# Fitting a nanobody to a Roadblock/LAMTOR2 protein

A phenylalanine on a helix, beside a stretch of β-sheet, is the landmark of this binding site. It belongs to a Roadblock/LAMTOR2 domain-containing protein from Thermofilum pendens, the target of a nanobody that was changed one residue at a time.

Target sequence: MSKPLVEIEELTTESVTKLLLSLGAERVAVFSEDWKLLFAHPTEEEGDSLKSIGASLSIFLDESSPWLFLRREERTVVLVKVEGAFIVVEGDIKPSDADLVVLLGRLLVE

Starting nanobody: QVQLQESGGGLVQAGGSLRLSCAASGSVSRIELAGWYRQAPGKQREFVAISSDEWVKYAGSVKGRFTISRDNAKNTVYLQMNSLEPEDTAVYYCNVLIDDNGYWGQGTQVTVSA

Computed backbone of the complex, before any changes:
């Protein structure tokens, strides 16, 4: 009558963060619309360090495409706006992976 | 400390062209993002164009008619505006990202008459 228990991996903040790291993310932060830190990886200090660049990039966002990225040599900053929050992800992320980083970043909030 | 100076606006007949310039001066290391926005009377500011070294985006209403470009040697951003229509009438603002800081220009008026 019993079947083997299937291990189900949950989509949690921790597991989503690990997926982001696998794509080259090194720092991850979620901010409120008022730029208050809501989540950080690896530490609050490192996450909060993304506030300045995140806020600066946010003025370039467009409603039809509420995300963008900036590539600096071997470092990429991805900004995503969702309702109620900004998500900022930074690391050696390939530009071709930016769309997947956007999708994963949204899962930190939604 | 960076200052932006916009120029090139004015009155033009429909079907005409204008080239807007936005020159950055001061402690300008590198323009990493450059954008143009516009605001018509009684409307919200709307996106026109934005570029980075990796990509460019245009609003659908201007795609094919407007071209954003940059001259890094002069720290200047341009908006070439062709086939202008009366609905392009607005104050045009540039903005740039330099050293993780965003800067806005004060705007230049573009008026397109029928």
């Amino acid at each position: 009558m019993s079947k083997p228990l299937v291990e189900i991996e949950e989509l949690t903040t921790e597991s989503v963060t690990k997926l982001l790291l696998s794509l080259g993310a090194e720092r991850v932060a979620v901010f409120s619309e008022d730029w208050k830190l809501l989540f950080a990886h690896p530490t609050e200090e490192e996450g909060d360090s993304l506030k300045s660049i995140g806020a600066s990039l946010s003025i370039f966002l467009d409603e039809s495409s509420p995300w963008l990225f900036l590539r600096r040599e071997e470092r990429t900053v991805v900004l995503v706006k969702v309702e109620g929050a900004f998500i900022v992800v930074e690391g050696d992320i390939k530009p071709s992976d930016a769309d997947l980083v956007v999708l994963l970043g949204r899962l930190l909030v939604e | 400390q960076v200052q932006l100076q916009e120029s090139g606006g004015g009155l033009v007949q429909a079907g005409g062209s204008l080239r807007l310039s936005c020159a950055a001066s001061g402690s300008v290391s590198r323009i990493e993002l450059a954008g143009w926005y516009r605001q018509a009377p009684g409307k919200q500011r709307e996106f026109v164009a934005i570029s980075s070294d990796e990509w460019v985006k245009y609003a659908g209403s201007v795609k094919g008619r407007f071209t954003i470009s940059r001259d890094n040697a002069k720290n200047t951003v341009y908006l070439q505006m062709n086939s202008l229509e009366p609905e392009d009438t607005a104050v045009y603002y540039c903005n740039v990202l330099i050293d993780d800081n965003g800067y806005w220009g004060q705007g230049t008026q573009v008026t397109v008459s029928a």

Every structure and every effect on binding described here was computed, not measured. Residues are numbered sequentially along each chain, without an antibody numbering scheme.

In the starting model, the nanobody's Leu33, Ile50, Asn95 and Leu97 surrounded that phenylalanine, the target's Phe60. Trp55 and Lys57, in the nanobody's CDR2, hydrogen-bonded to the backbone of a target strand, while its Glu32 and Asp100 formed salt bridges with the target's Arg72. Each swap was made on the current lead, the best design up to that point, and judged against it.

## Round 1: Asp100Tyr

Asp100Tyr, in CDR3, came out about level in the prediction, so the starting design remained the current lead. The aspartate had rested against the target's Ile53 and paired with Arg72. Tyrosine gave up the salt bridge but lay against Ile53, Leu70 and Arg72, and the backbone hydrogen bond to the target's Ser56 survived. The added packing may have offset the lost charge pair.

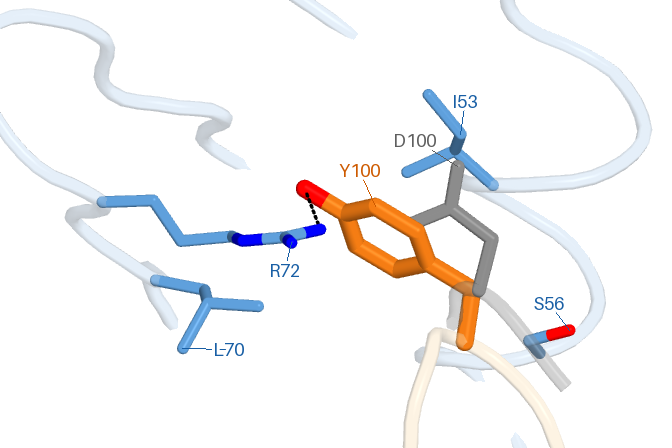
Asp100Tyr, with the old side chain in gray, the new one in orange and the target's Ile53, Ser56, Leu70 and Arg72 in blue. Dashes in these pictures mark polar contacts in a single prediction; the discussion ignores those that don't recur across predictions.

## Round 2: Trp55Phe

Trp55Phe was predicted to impair binding severely and was dropped. This CDR2 tryptophan had covered the target's Leu68 and Phe69 and made a hydrogen bond to the Phe69 backbone. The variant could not be placed reliably on the target, so the cause is an inference: phenylalanine offers a smaller ring and lacks the indole NH, and either loss could matter.

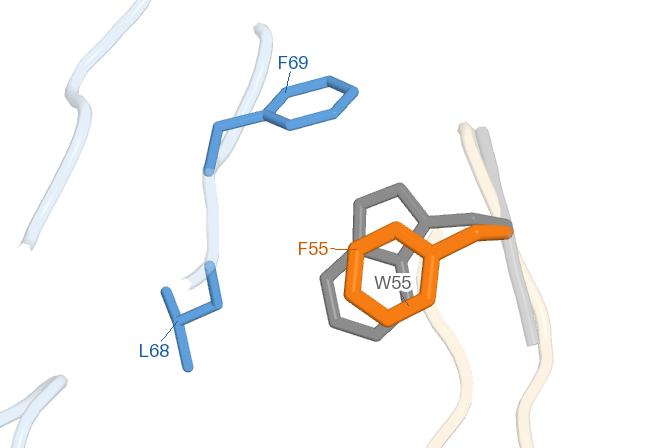
Trp55Phe, overlaid on the earlier design's pose beside the target's Leu68 and Phe69.

## Round 3: Leu33Ser

Leu33Ser, in CDR1, came out far behind in the prediction. The leucine had bridged Phe60 on the target's helix and Leu70 on its strand. With serine, no convincing complex emerged, plausibly because a short polar side chain cannot cover that hydrophobic patch. Leucine stayed.

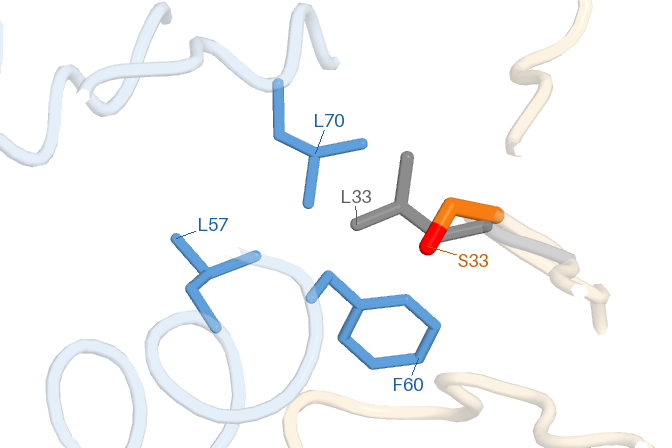
Leu33Ser, laid onto the earlier pose with the target's Leu57, Phe60 and Leu70.

## Round 4: Gly35Glu

Gly35Glu was predicted to impair binding greatly and was discarded. This CDR1 glycine had only grazed the target's Phe60, and the variant's placement was uncertain. Glycine may be useful here for the room it leaves, whereas glutamate would bring bulk and charge close to the aromatic ring.

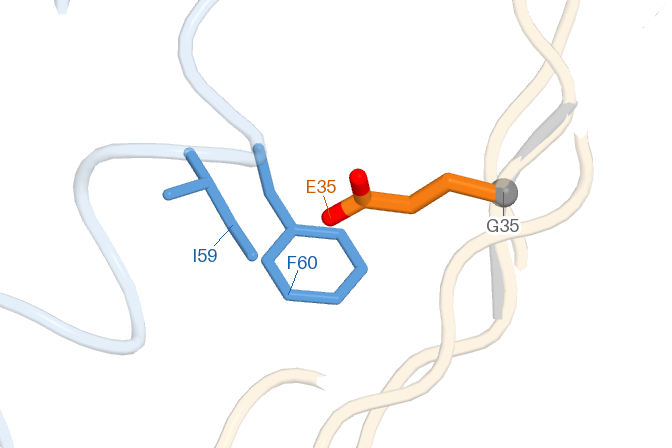
Gly35Glu, superimposed on the earlier pose near the target's Ile59 and Phe60.

## Round 5: Leu33Ala

With Leu33Ala, the design fell far behind in the prediction, and the current lead stood. Leucine's contacts with the target's Phe60 and Leu70 gave way to a model too uncertain to interpret. Since alanine is nonpolar, serine's polarity was probably not the whole problem in round 3. The position seemed to need leucine's reach as well.

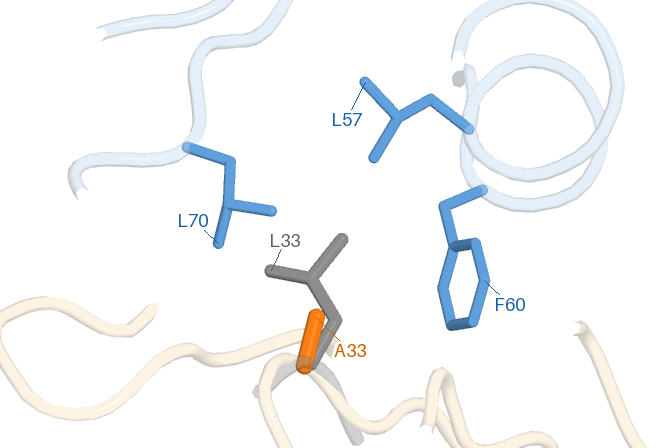
Leu33Ala, overlaid on the earlier pose with the target's Leu57, Phe60 and Leu70.

## Round 6: Ala34Met

Ala34Met, next door in CDR1, was predicted to impair binding sharply and was not kept. Alanine had made only glancing contact with the target's Phe60, and the methionine variant found no dependable binding position. The contacts do not explain so large a loss, though a longer side chain might disturb the nanobody's own packing.

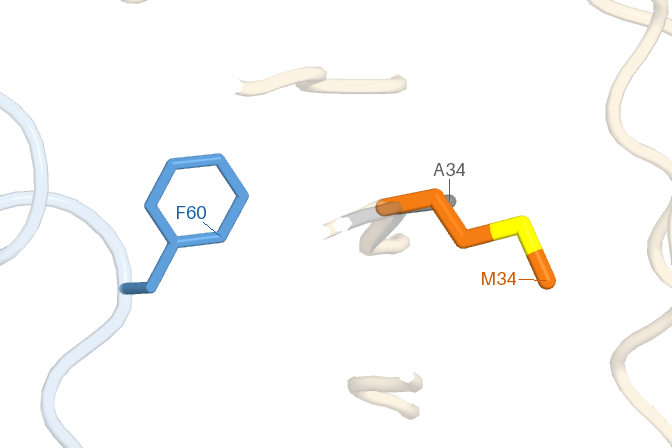
Ala34Met, laid onto the earlier pose near the target's Phe60.

## Round 7: Asn95Ile

Asn95Ile was predicted to improve binding and became the current lead. At the base of CDR3, asparagine had leaned on the target's Phe60, and isoleucine reached both Phe60 and Ile59. A branched hydrocarbon probably suits this oily face of the helix better than an amide, which is costly to bury without hydrogen-bond partners.

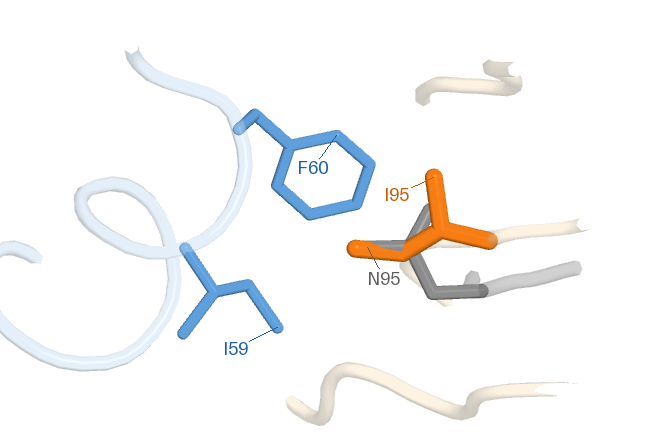
Asn95Ile with the target's Ile59 and Phe60.

## Round 8: Leu97Glu

Leu97Glu came out far behind the new lead in the prediction and was set aside. The CDR3 leucine had sat against the target's Phe60, while glutamate left the complex poorly defined. The two are broadly similar in size, which points to the cost of burying a charge against a nonpolar ring.

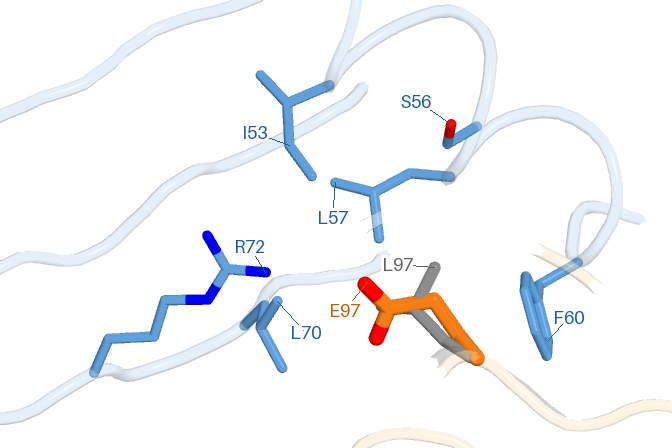
Leu97Glu, superimposed on the earlier pose among the target's Ile53, Ser56, Leu57, Phe60, Leu70 and Arg72.

## Round 9: Gly102Ala

Gly102Ala came out ahead in the prediction and joined Ile95 in the current lead. The glycine had brushed the target's Ile59, and alanine brushed Ser56, Ile59 and Phe60. Such light contacts offer only a partial explanation. The methyl group may have filled a small gap, or made CDR3 less flexible.

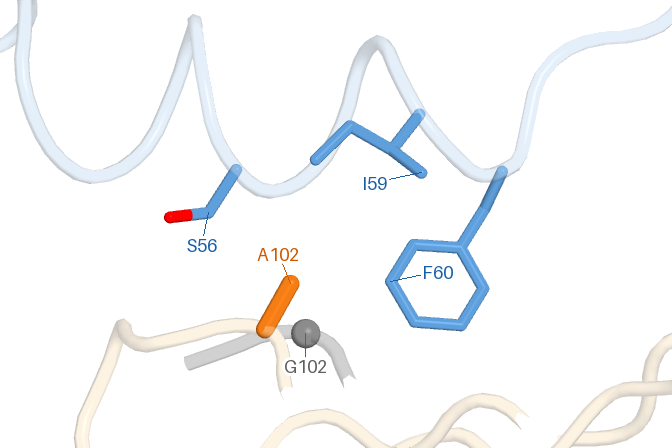
Gly102Ala beside the target's Ser56, Ile59 and Phe60.

## Round 10: Leu33Ala

Leu33Ala, now alongside Ile95 and Ala102, was again predicted to impair binding heavily and was rejected. This time the model was interpretable: alanine still met the target's Phe60 but no longer reached Leu70. Elsewhere, the nanobody's Leu97 and Ala102 gained packing against the target's Ile53 and Ser56, respectively, without rescuing the design. That supported the idea that leucine matters because it spans helix and strand.

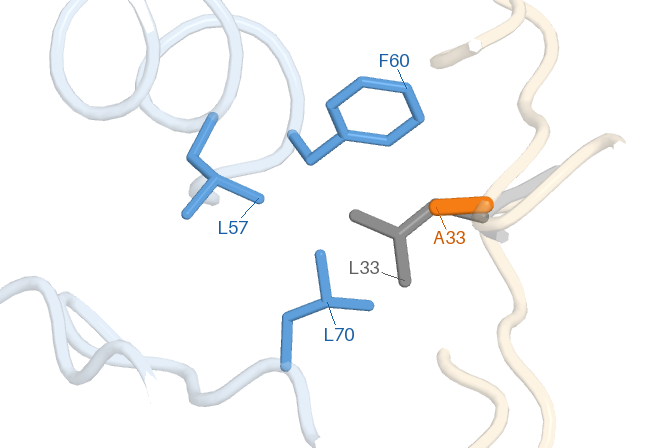
Leu33Ala with the target's Leu57, Phe60 and Leu70.

## Round 11: Ala34Ser

Ala34Ser left predicted binding essentially unchanged, so alanine stayed. Both residues made only faint contact with the target's Phe60. Taken with the methionine result, this suggested that small size matters more here than polarity.

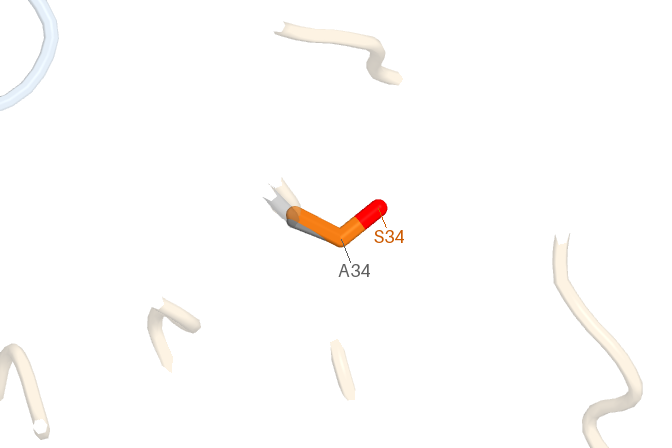
Ala34Ser, with no target residue close enough to be drawn.

## Round 12: Asp100Thr

Asp100Thr roughly tied with the current lead in the prediction and was not adopted. Threonine preserved the contact with the target's Ile53 and the backbone hydrogen bond to Ser56, added packing against Ser52, and replaced the Arg72 salt bridge with a hydrogen bond. The nanobody's Glu32 also lost its packing against that arginine. As with tyrosine, a negative charge at this position appeared dispensable when other contacts took its place.

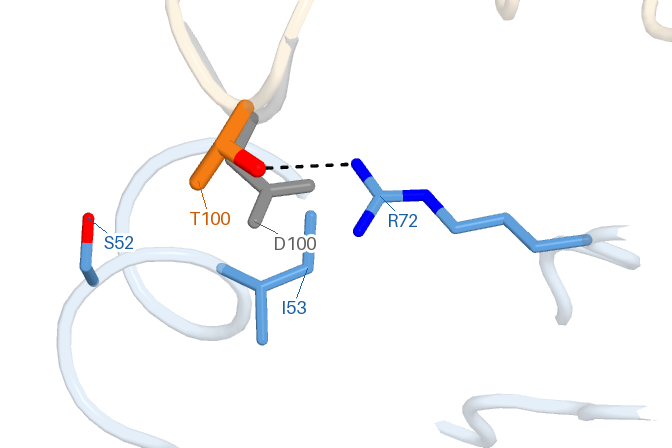
Asp100Thr with the target's Ser52, Ile53 and Arg72.

## Round 13: Leu33Lys

Leu33Lys was predicted to impair binding severely and was discarded. No trustworthy arrangement replaced the one in which leucine touched the target's Phe60 and Leu70. Lysine has the length that alanine lacks, but its charged tip is probably unwelcome between those hydrophobic residues.

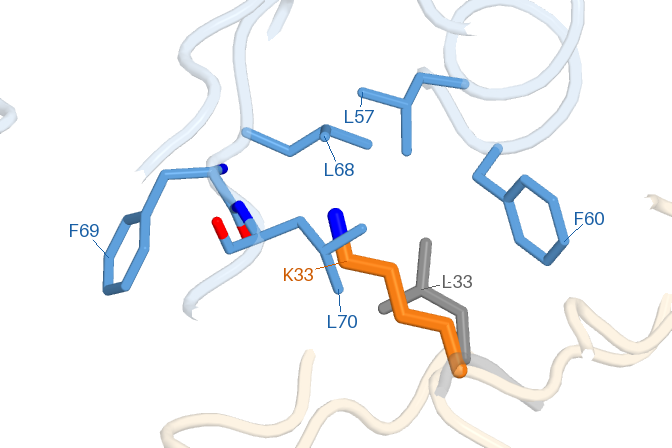
Leu33Lys, overlaid on the earlier pose with the target's Leu57, Phe60, Leu68, Phe69 and Leu70.

## Round 14: Leu33Glu

Leu33Glu also came out far behind in the prediction, and leucine was retained. The model gave no reliable picture of glutamate against the target's Phe60 and Leu70. With both charges faring poorly, the likely requirement was a sizeable nonpolar side chain.

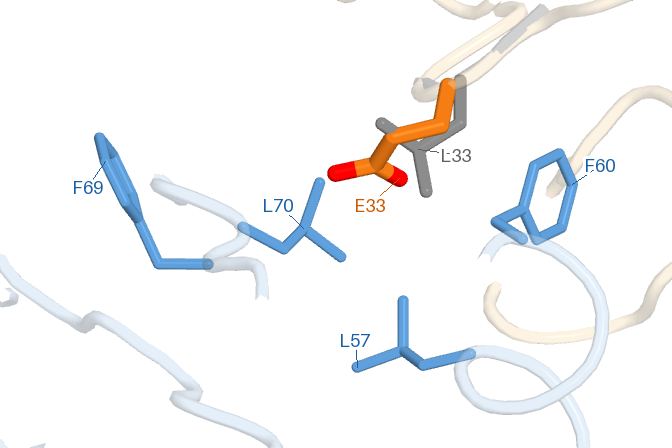
Leu33Glu, laid onto the earlier pose with the target's Leu57, Phe60, Phe69 and Leu70.

## Round 15: Glu54Asp

Glu54Asp, in CDR2, made little difference to predicted binding, and the current lead kept its glutamate. That residue had lain against the target's Phe69 and Arg71, whereas the shorter aspartate reached only Phe69. Direct packing against Arg71 therefore seemed to contribute little.

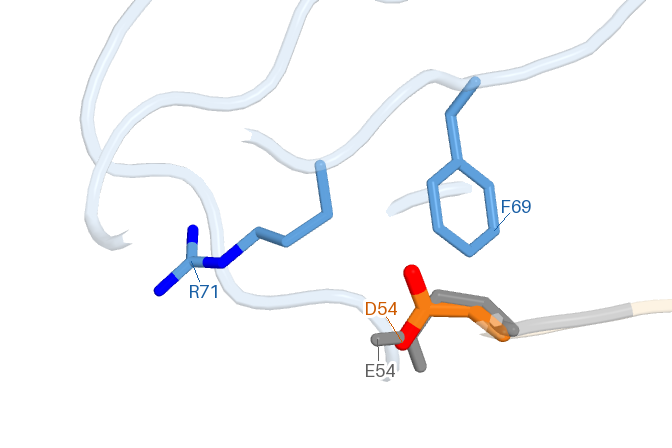
Glu54Asp beside the target's Phe69 and Arg71.

## Round 16: Leu97Thr

Leu97Thr put the design far behind in the prediction and was dropped. Leucine had pressed against the target's Phe60, but the threonine variant could not be positioned with any certainty. Threonine is neutral, so charge alone could not account for both losses at this position. What the two swaps shared was a reduction in hydrophobic surface, the likelier common cause.

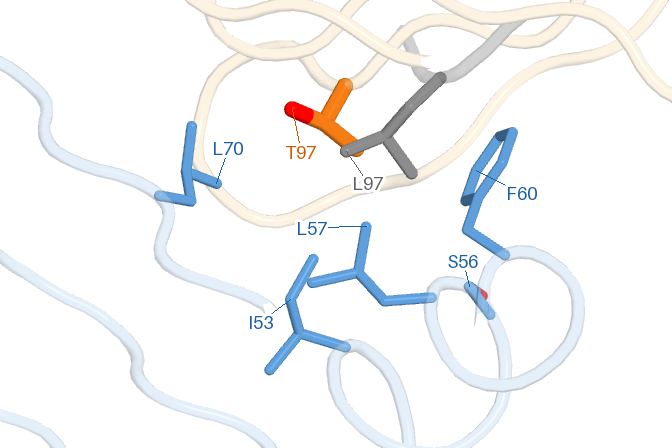
Leu97Thr with the target's Ile53, Ser56, Leu57, Phe60 and Leu70.

## Round 17: Ile50Ala

Ile50Ala was predicted to improve binding and was carried forward. The CDR2 isoleucine had packed against the target's Phe60, which alanine scarcely reached. Meanwhile, the nanobody's framework residue Phe47 gained a contact with the target's Leu61. Trimming the side chain may have relieved crowding and let the neighbouring surfaces settle together.

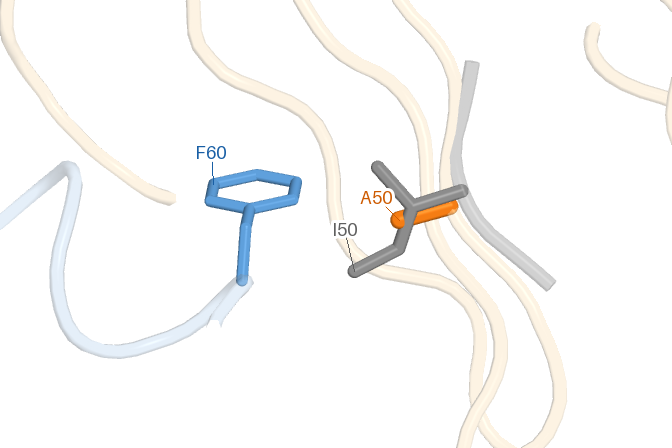
Ile50Ala beside the target's Phe60.

## The final design

The best design combined Ile50Ala/Asn95Ile/Gly102Ala. It came out far ahead of the starting nanobody in the prediction, with a confidently modelled interface.

Final sequence: QVQLQESGGGLVQAGGSLRLSCAASGSVSRIELAGWYRQAPGKQREFVAASSDEWVKYAGSVKGRFTISRDNAKNTVYLQMNSLEPEDTAVYYCIVLIDDNAYWGQGTQVTVSA

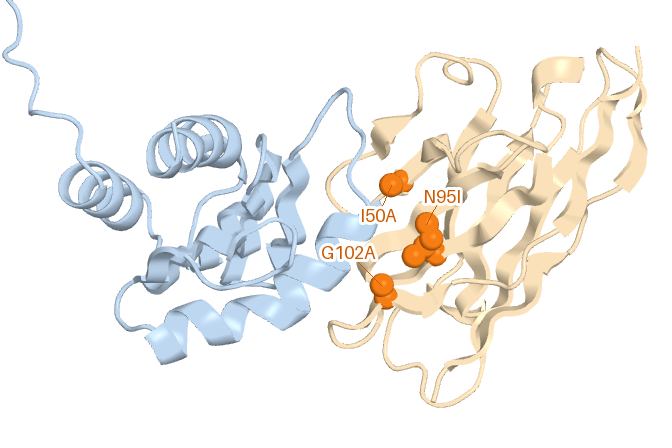
The whole final complex, with the target in pale blue, the nanobody in pale orange and the side chains of Ile50Ala/Asn95Ile/Gly102Ala as orange spheres.

## What this target wants from a binder

The predictions favored a well-fitted hydrophobic cradle for the target's Phe60, built from the nanobody's Leu33, Ile95 and Leu97. Leu33 also reached the target's Leu70, while Ile95 and the framework's Trp104 covered its Ile59. Around that cradle, small nanobody residues were preferred: alanine or serine at 34, glycine at 35, and alanine at 50 and 102, the last resting against the target's Ser56 in the final model.

Along the target's strand, the predictions favored the nanobody's Trp55, which combined broad packing with a hydrogen bond to the target's backbone. The nanobody's Tyr37 and Lys57 also bonded to that backbone, and its Glu32 paired with the target's Arg72, though these positions were never varied. Nanobody positions 54 and 100 tolerated the swaps tried.

The changes to avoid in the binder, by these predictions, were shortening or charging Leu33 or Leu97, putting a long side chain at 34 or 35, and reducing Trp55 to phenylalanine.